Editing a nanobody against a Shimia DUF5333 protein

The target is a DUF5333 family protein from an unclassified Shimia. The site addressed here is mostly helical, with a short stretch of strand and loop. Every structure and binding effect described comes from computation, with none measured in the laboratory.

Target sequence: MKLRFVFAVGLGVVSIGSPALAQSKYDVFVGQYMAAAHVVTNCDEFTVSSAQEAGTIAKTQEGLRRQKVLKSLFYGKTAWLNAQGDSTLSERGVDPKNTKKICRFGRAVVGTDDAIGRFLGKK

Starting nanobody sequence: QVQLQESGGGLVQAGGSLRLSCAASERLSSFGAVGWFRQGPGKEREFAAAILTSDGTTYYADSVKGRFTISRDNDKNTVYLQMNSLKPDDTAVYYCAAISKNAPMIGTSTEYYNYWGQGTQVTVSS

Folding the sequences together gives this model.
């Protein structure tokens, strides 16, 4: 059977196991940090860890290389970084454009060991 | 108010060197990062180099890597840009910029930088 759809534009057809479809542990971590940054952008009652503190958390809590996380945050394109944060919030059932839901989420997780909440503090 | 003051710009022949200084009105540890941007004639302001204040990690644009070195003196609240092997394409106004300590973003985008100096002209002649 010949597949005329070997290059199926718009289907995300890359073979199962393609690196382009899989999120690395680093991408997941960056998305969690960027989700916390997005909460702070939308909700004035919180603070967020500095990128440098996030690198320390990556090392101590996830066993990730601190410098690789910092490099990703520093050189990452803004649109890509924001998309990682938005995707991470969406996966938690939080519409990244809904300020009320974002703030409610922030209050639920601040001060906890939640994957996003660990980066948040109260003002 | 946070003030950043650049100095050390000037005219230099191609292949020459200059050292820029950026004196901050506050301790460097009050920032997350301090860096340099440049704007050539008719071009957008572009990232050149930065240093993180927590551990001194440095980042460079590909166009300057190997020729420029960013460094700091915490006692003088000053960041330096040593520019070697200068080329006519390095001609630009050089701006010191800093990211607030509590800012969530670090990077190469001008929008991440909360504080800016007035700029110092570097002109590299053929």
């Amino acid at each position: 059977m010949k597949l005329r759809f070997v290059f199926a534009v718009g289907l995300g057809v890359v073979s199962i196991g393609s690196p382009a479809l899989a999120q690395s542990k680093y991408d997941v971590f960056v998305g969690q940090y960027m989700a916390a940054a997005h909460v702070v952008t939308n909700c004035d009652e919180f603070t967020v860890s500095s990128a440098q503190e996030a690198g320390t958390i990556a090392k101590t809590q996830e066993g990730l290389r601190r410098q690789k996380v910092l490099k990703s945050l520093f050189y990452g394109k803004t649109a890509w970084l924001n998309a990682q944060g938005d995707s991470t919030l969406s996966e938690r059932g939080v519409d990244p454009k809904n300020t009320k839901k974002i703030c409610r989420f922030g209050r639920a997780v601040v001060g906890t060991d939640d994957a996003i909440g660990r980066f948040l503090g109260k003002k | 108010q946070v003030q950043l003051q650049e100095s050390g710009g000037g005219l230099v022949q191609a292949g020459g060197s200059l050292r820029l200084s950026c004196a901050a009105s506050e301790r460097l540890s009050s920032f997350g990062a301090v860096g340099w941007f440049r704007q050539g004639p008719g071009k957008e302001r572009e990232f050149a180099a930065a240093i993180l204040t927590s551990d001194g990690t440095t980042y460079y644009a590909d166009s300057v890597k190997g020729r420029f070195t960013i460094s700091r003196d915490n006692d003088k609240n000053t960041v330096y840009l040593q520019m070697n092997s200068l080329k006519p394409d390095d001609t630009a106004v050089y701006y010191c910029a800093a990211i607030s300590k509590n800012a969530p973003m670090i990077g190469t985008s001008t929008e991440y930088y909360n504080y800016w100096g007035q700029g110092t002209q570097v002109t590299v002649s053929s």

Residues are numbered sequentially along each chain, without an antibody numbering scheme. In the starting model, the binder's F47, A50, Y59, I106 and T108 gather around target F74. Its first two binding loops, CDR1 and CDR2, make polar contacts among target Q52, R66 and Q67, while CDR3 reaches target Y33, M34, A37, V48 and T78. Each step is compared with the current lead, initially this starting design.

1. Is the variant with S109→G and Y112→F a weaker or stronger partner for the target? Much weaker, the prediction suggests. In the current lead, both CDR3 residues hydrogen-bond to target T78, and the edits remove both hydroxyl groups. The variant cannot be placed reliably on the target. Losing those bonds may be the cause, but neither edit can be blamed individually.

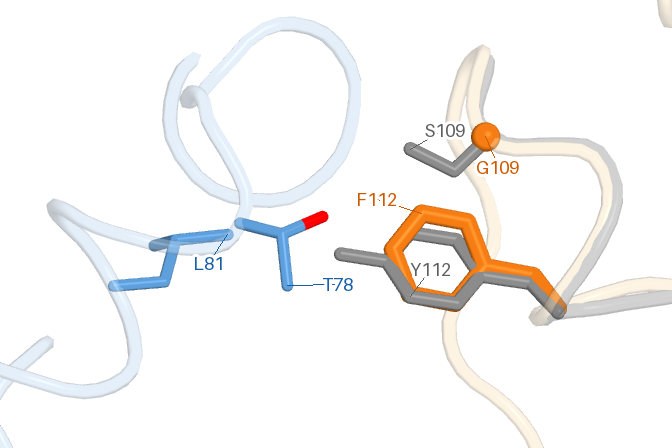
S109→G and Y112→F are laid onto the earlier pose near target T78 and L81, with old side chains gray, new ones orange and target residues blue. Here and below, any dashes link polar atoms that lie close in one sampled model; the description keeps to bonds found in a majority of the models.

2. If we make G107→V, do we lose affinity? Yes, predicted affinity falls sharply. Binder G107, in CDR3, only grazes target F74, and the valine variant has no dependable modelled position. Glycine fits tight spaces and unusual backbone angles, so a branched side chain may crowd or distort the loop.

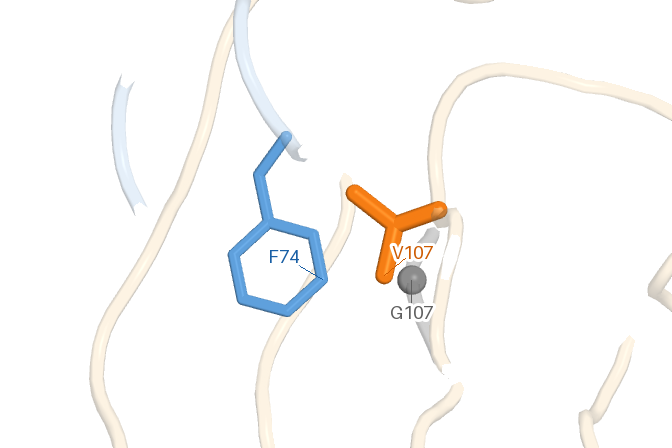
G107→V is shown beside target F74.

3. Does I106→N strengthen how the binder holds onto the target? No, computed binding gets much weaker. Binder I106, in CDR3, rests against target A51 and F74, whereas asparagine yields no convincing complex. A polar amide is probably a poor substitute for a hydrocarbon between these nonpolar side chains.

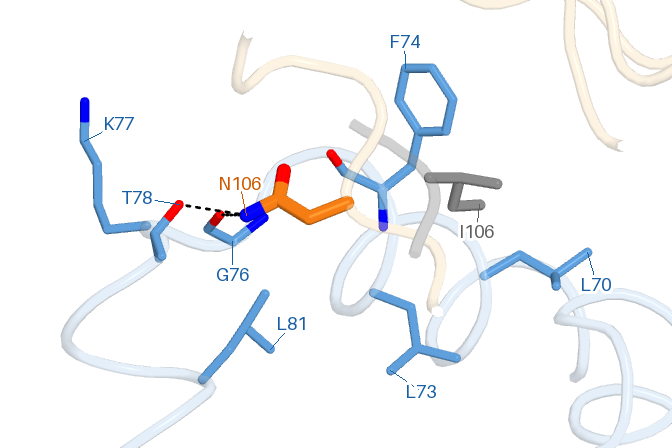
I106→N is shown among target residues including L70, L73, F74 and T78.

4. Is the P104→F variant worse at binding than the current lead? No, it is predicted to be better, and it becomes the current lead. Like proline, phenylalanine at this CDR3 position contacts target A37 and V48 and makes a backbone hydrogen bond to target Y33. Binder A103 gains a backbone-to-backbone hydrogen bond with target A51, while binder S109 loses its bond to target T78. The ring may fill the nonpolar patch better, or removing proline may let the loop settle.

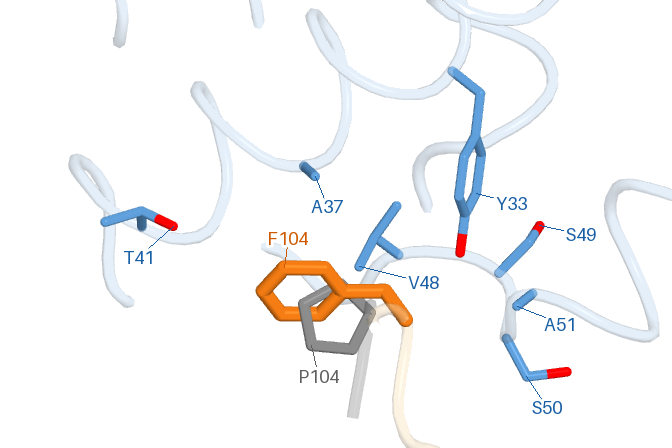
P104→F is shown with target residues including Y33, A37, V48 and A51.

5. Is the variant with G32→S and Y113→V worth synthesizing for tighter binding? No, it is expected to bind far worse. In CDR1, S32 keeps the backbone hydrogen bond to target Q52 and adds packing against it. In CDR3, V113 loses tyrosine's faint touch on target F74. Binder T108 gains a backbone bond to target F74, and binder S54 loses one to target Q52. These modest shifts do not explain so large a drop.

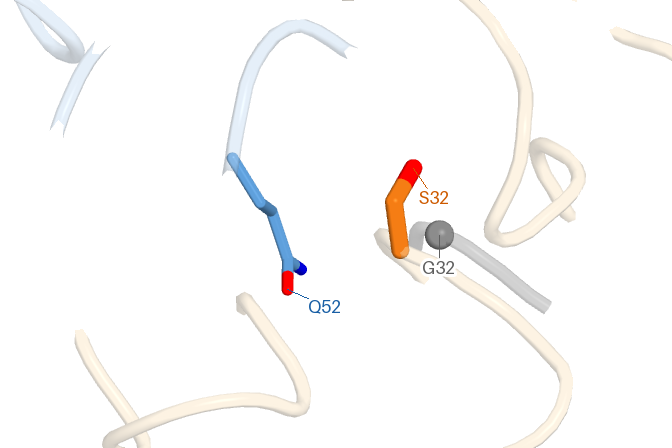
G32→S is shown beside target Q52.

6. How does the M105→W variant fare against the target compared with the current lead? It fares far worse in the prediction. Binder M105, in CDR3, lies against target M34. Tryptophan keeps that contact and reaches target T78 and L81, but binder G32 loses its backbone bond to target Q52. The rigid, bulky ring may shift the binder, so extra contacts need not mean a better fit.

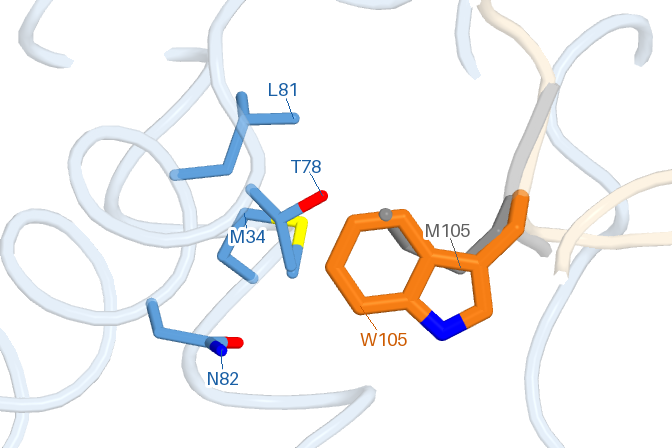
M105→W is shown with target M34, T78, L81 and N82.

7. Do T53→Y and I106→R make a weaker or stronger partner? A much weaker one, as modelled. In the current lead, T53 of CDR2 just brushes target Q52, while I106 nestles against target A51, L73 and F74. The variant finds no reliable placement. A charge in that nonpolar patch is a plausible cause, in keeping with step 3, although the tyrosine may contribute.

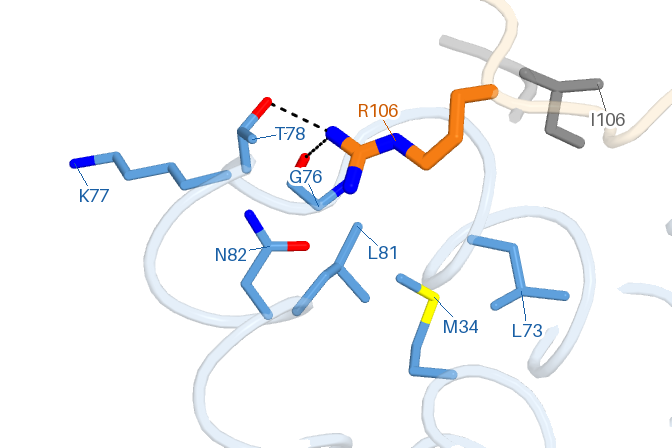
I106→R is shown among target residues including M34, L73, K77 and T78.

8. If we make Y59→F, do we lose affinity? No, we gain predicted affinity, and the edit joins the current lead. This CDR2 ring still contacts target F74 and Y75 and now also meets K71. Binder L52 picks up target L70, while binder T108 lets go of target Y75. Removing the hydroxyl may let the ring sit more comfortably among the aromatic rings and lysine's hydrocarbon stem.

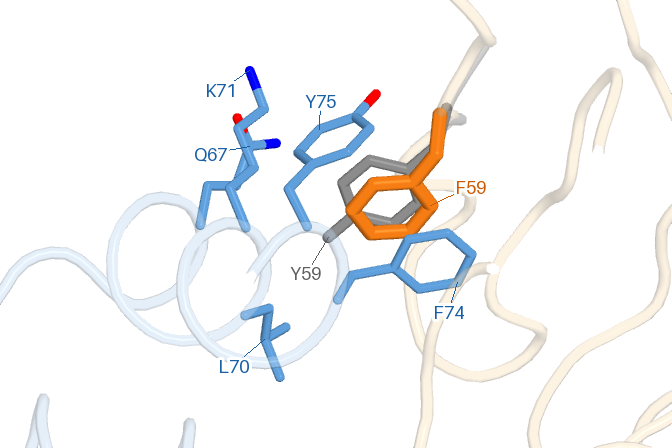
Y59→F is shown with target Q67, L70, K71, F74 and Y75.

9. Do T53→H and F59→M strengthen the binder's hold? No, predicted binding gets weaker. Histidine, like threonine, hardly reaches target Q52, and methionine retains the contacts with target K71, F74 and Y75. Binder L52 and T57 even add contacts with target F74 and K71, respectively. The contacts alone do not account for the decline, though losing the flat ring may matter.

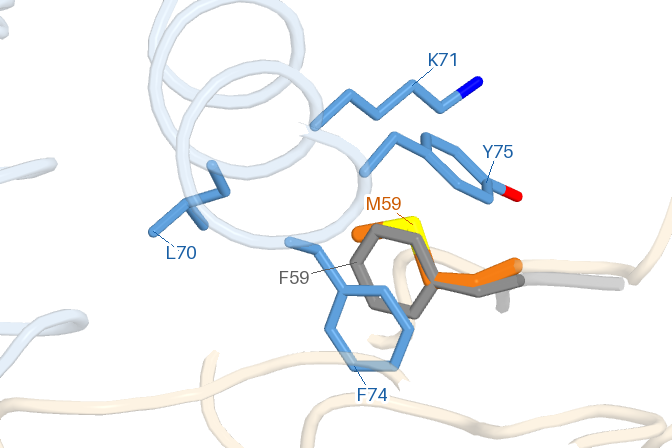
F59→M is shown with target L70, K71, F74 and Y75.

10. Is the F59→I variant worse at binding than the current lead? Yes, it is computed to be far worse. Isoleucine still touches target K71, F74 and Y75, and binder L52 and T57 gain the same contacts as in step 9, but binder S54 loses its backbone bond to target Q52. This single edit suggests that position 59 needs an aromatic shape as well as hydrophobicity.

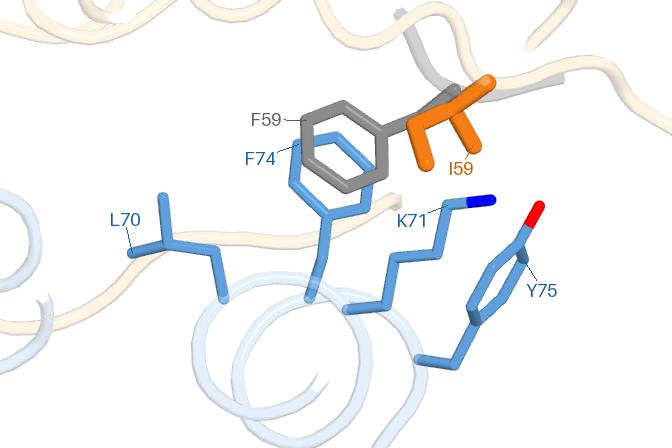
F59→I is shown with target L70, K71, F74 and Y75.

11. Is the variant with A33→I and T57→I worth making for tighter binding? Likely so: predicted binding improves, and both edits enter the current lead. In CDR1, I33 reaches target F74, where alanine has no lasting contact. In CDR2, I57 lies against target Q67, as threonine does. Binder L52 moves from target L70 to Q52, and binder G32 and S54 lose backbone bonds to Q52. Added nonpolar packing may outweigh those losses, but the credit cannot be divided between the edits.

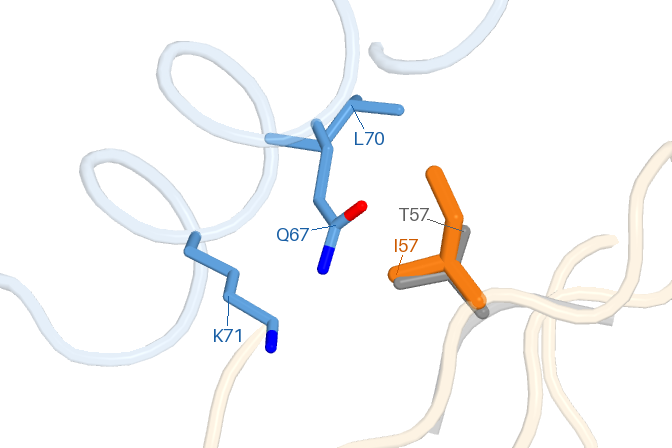
T57→I is shown with target Q67, L70 and K71.

12. How does the variant with F59→L and G107→S compare with the current lead? It is predicted to fare far worse. Binder F59 sits against target K71, F74 and Y75, and G107 skims F74, but the edited binder has no trustworthy pose. Either edit could be responsible, since losing the ring at 59 and enlarging 107 each fare badly in earlier steps.

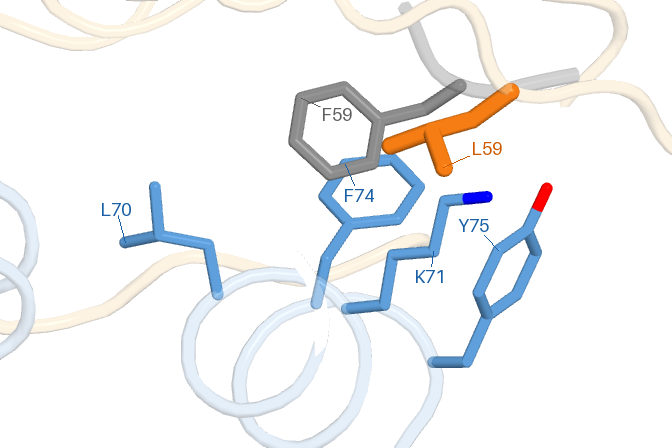
F59→L is shown with target L70, K71, F74 and Y75.

13. Is the F104→Y variant a weaker or stronger partner? Apparently neither, by the prediction, so F104 stays. Tyrosine preserves the backbone bond to target Y33 and the packing against target A37 and V48. The site seems to accept a hydroxyl without gaining from it.

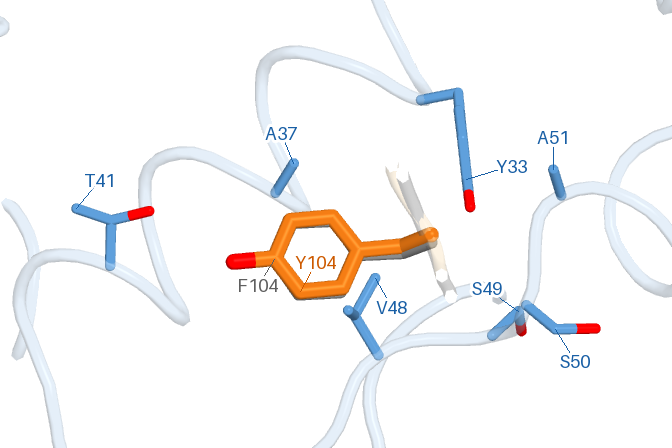
F104→Y is shown with target residues including Y33, A37, T41 and V48.

14. If we make S54→Y, do we lose affinity? No, computed affinity is about the same, and the current lead keeps serine. Binder S54, in CDR2, hydrogen-bonds to target Q52 and R66, while tyrosine leans against both instead. Packing appears to compensate for the lost hydrogen bonds.

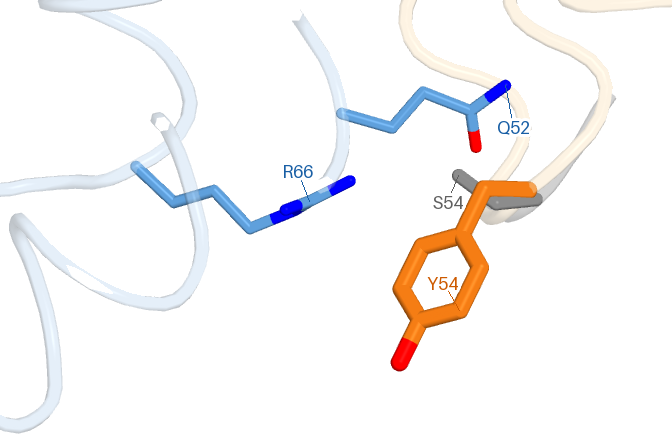
S54→Y is shown with target Q52 and R66.

15. Does A103→I tighten the binder's grip? No, modelled binding weakens. Binder A103, in CDR3, pairs its backbone with that of target A51, whereas isoleucine only brushes target S50 and A51. Binder F104 also loses its bond to target Y33, and binder M105 its contact with target M34. The branched side chain probably pushes this stretch of loop out of position.

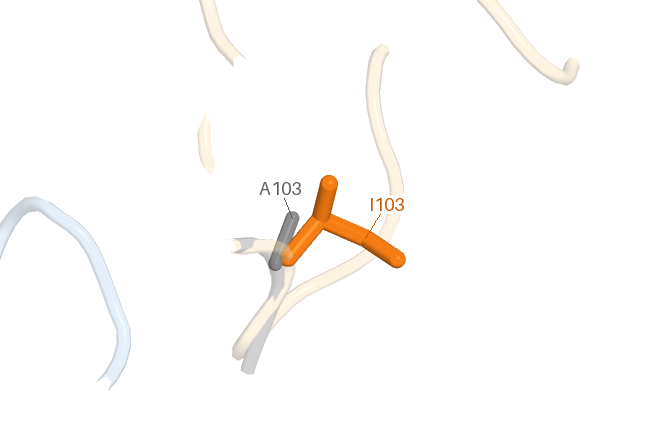
A103→I is shown with no target residue close enough to draw.

16. Is the T108→K variant worse at binding than the current lead? No, the two are predicted to be comparable, and T108 stays. Both residues contact target F74 from CDR3. Lysine's hydrocarbon stem may supply the packing while its charge remains in water.

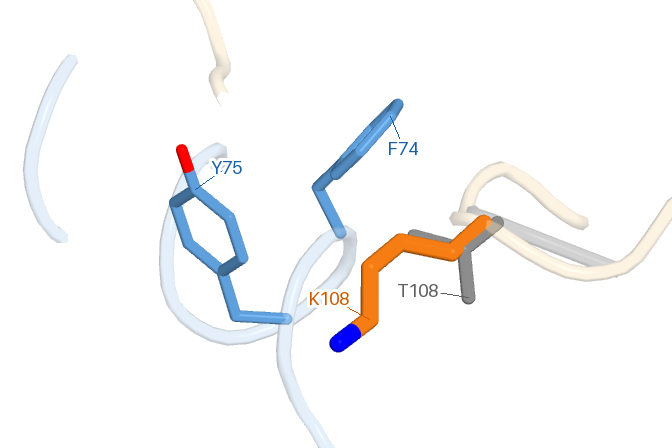
T108→K is shown with target F74 and Y75.

17. Is the variant with F31→A and M105→R worth synthesizing for tighter binding? Probably yes: it is expected to bind better and becomes the current lead. In CDR1, alanine gives up F31's marginal touch on target Q52. At binder position 105, arginine exchanges packing against target M34 for a hydrogen bond to target N82. Its flexible chain and polar tip may suit this spot better than the tryptophan of step 6, though neither edit is tested alone.

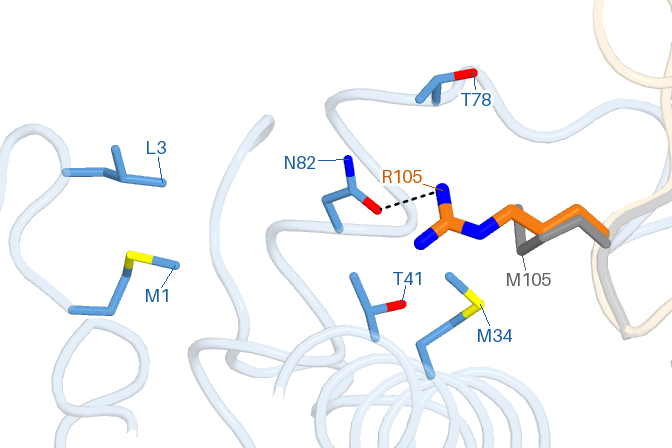
M105→R is shown with target residues including M34, T41, T78 and N82.

18. How does the T108→L variant fare beside the current lead? About equally in the prediction, so the edit is not carried forward. Leucine contacts target F74 just as threonine does. Together with step 16, this suggests that position 108 tolerates quite different side chains.

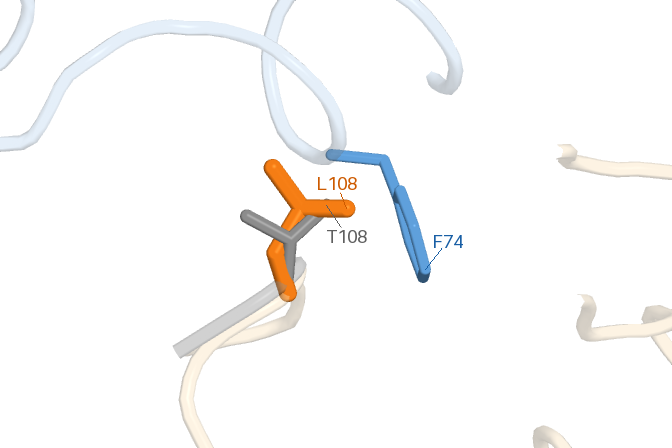
T108→L is shown beside target F74.

The best design carries F31→A, A33→I, T57→I, Y59→F, P104→F and M105→R. It is predicted to bind far better than the starting design, and its interface is modelled with confidence.

Final sequence: QVQLQESGGGLVQAGGSLRLSCAASERLSSAGIVGWFRQGPGKEREFAAAILTSDGITFYADSVKGRFTISRDNDKNTVYLQMNSLKPDDTAVYYCAAISKNAFRIGTSTEYYNYWGQGTQVTVSS

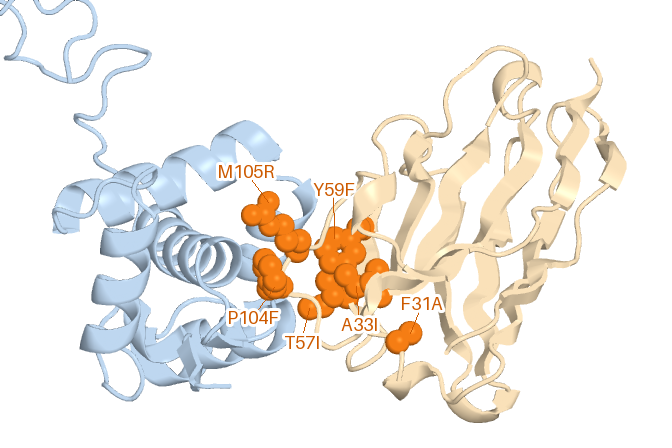
The whole final complex shows the target in pale blue, the binder in pale orange and the side chains that differ from the start as orange spheres.

The predictions favor a binder that surrounds target F74 with nonpolar side chains, here I33, F47, A50, F59 and I106. Phenylalanine does best among the residues tried at 59, where it also meets target K71 and Y75. At binder position 104, they favor an aromatic ring, phenylalanine or tyrosine, over target A37 and V48, next to a small residue at 103 whose backbone can pair with target A51.

Around this core, the favored design has polar links from binder S54 to target Q52, D55 to R66, the Y60 backbone to Y75, R105 to N82, and Y112 to T78. Their individual worth is less certain, and the support for I33, I57, A31 and R105 comes only from paired edits. Binder positions 54 and 108 leave room for variation. The predictions argue against polar or charged residues at 106, nonaromatic residues at 59, tryptophan at 105, branching at 103, replacing G107, and removing the hydroxyls at 109 and 112 together.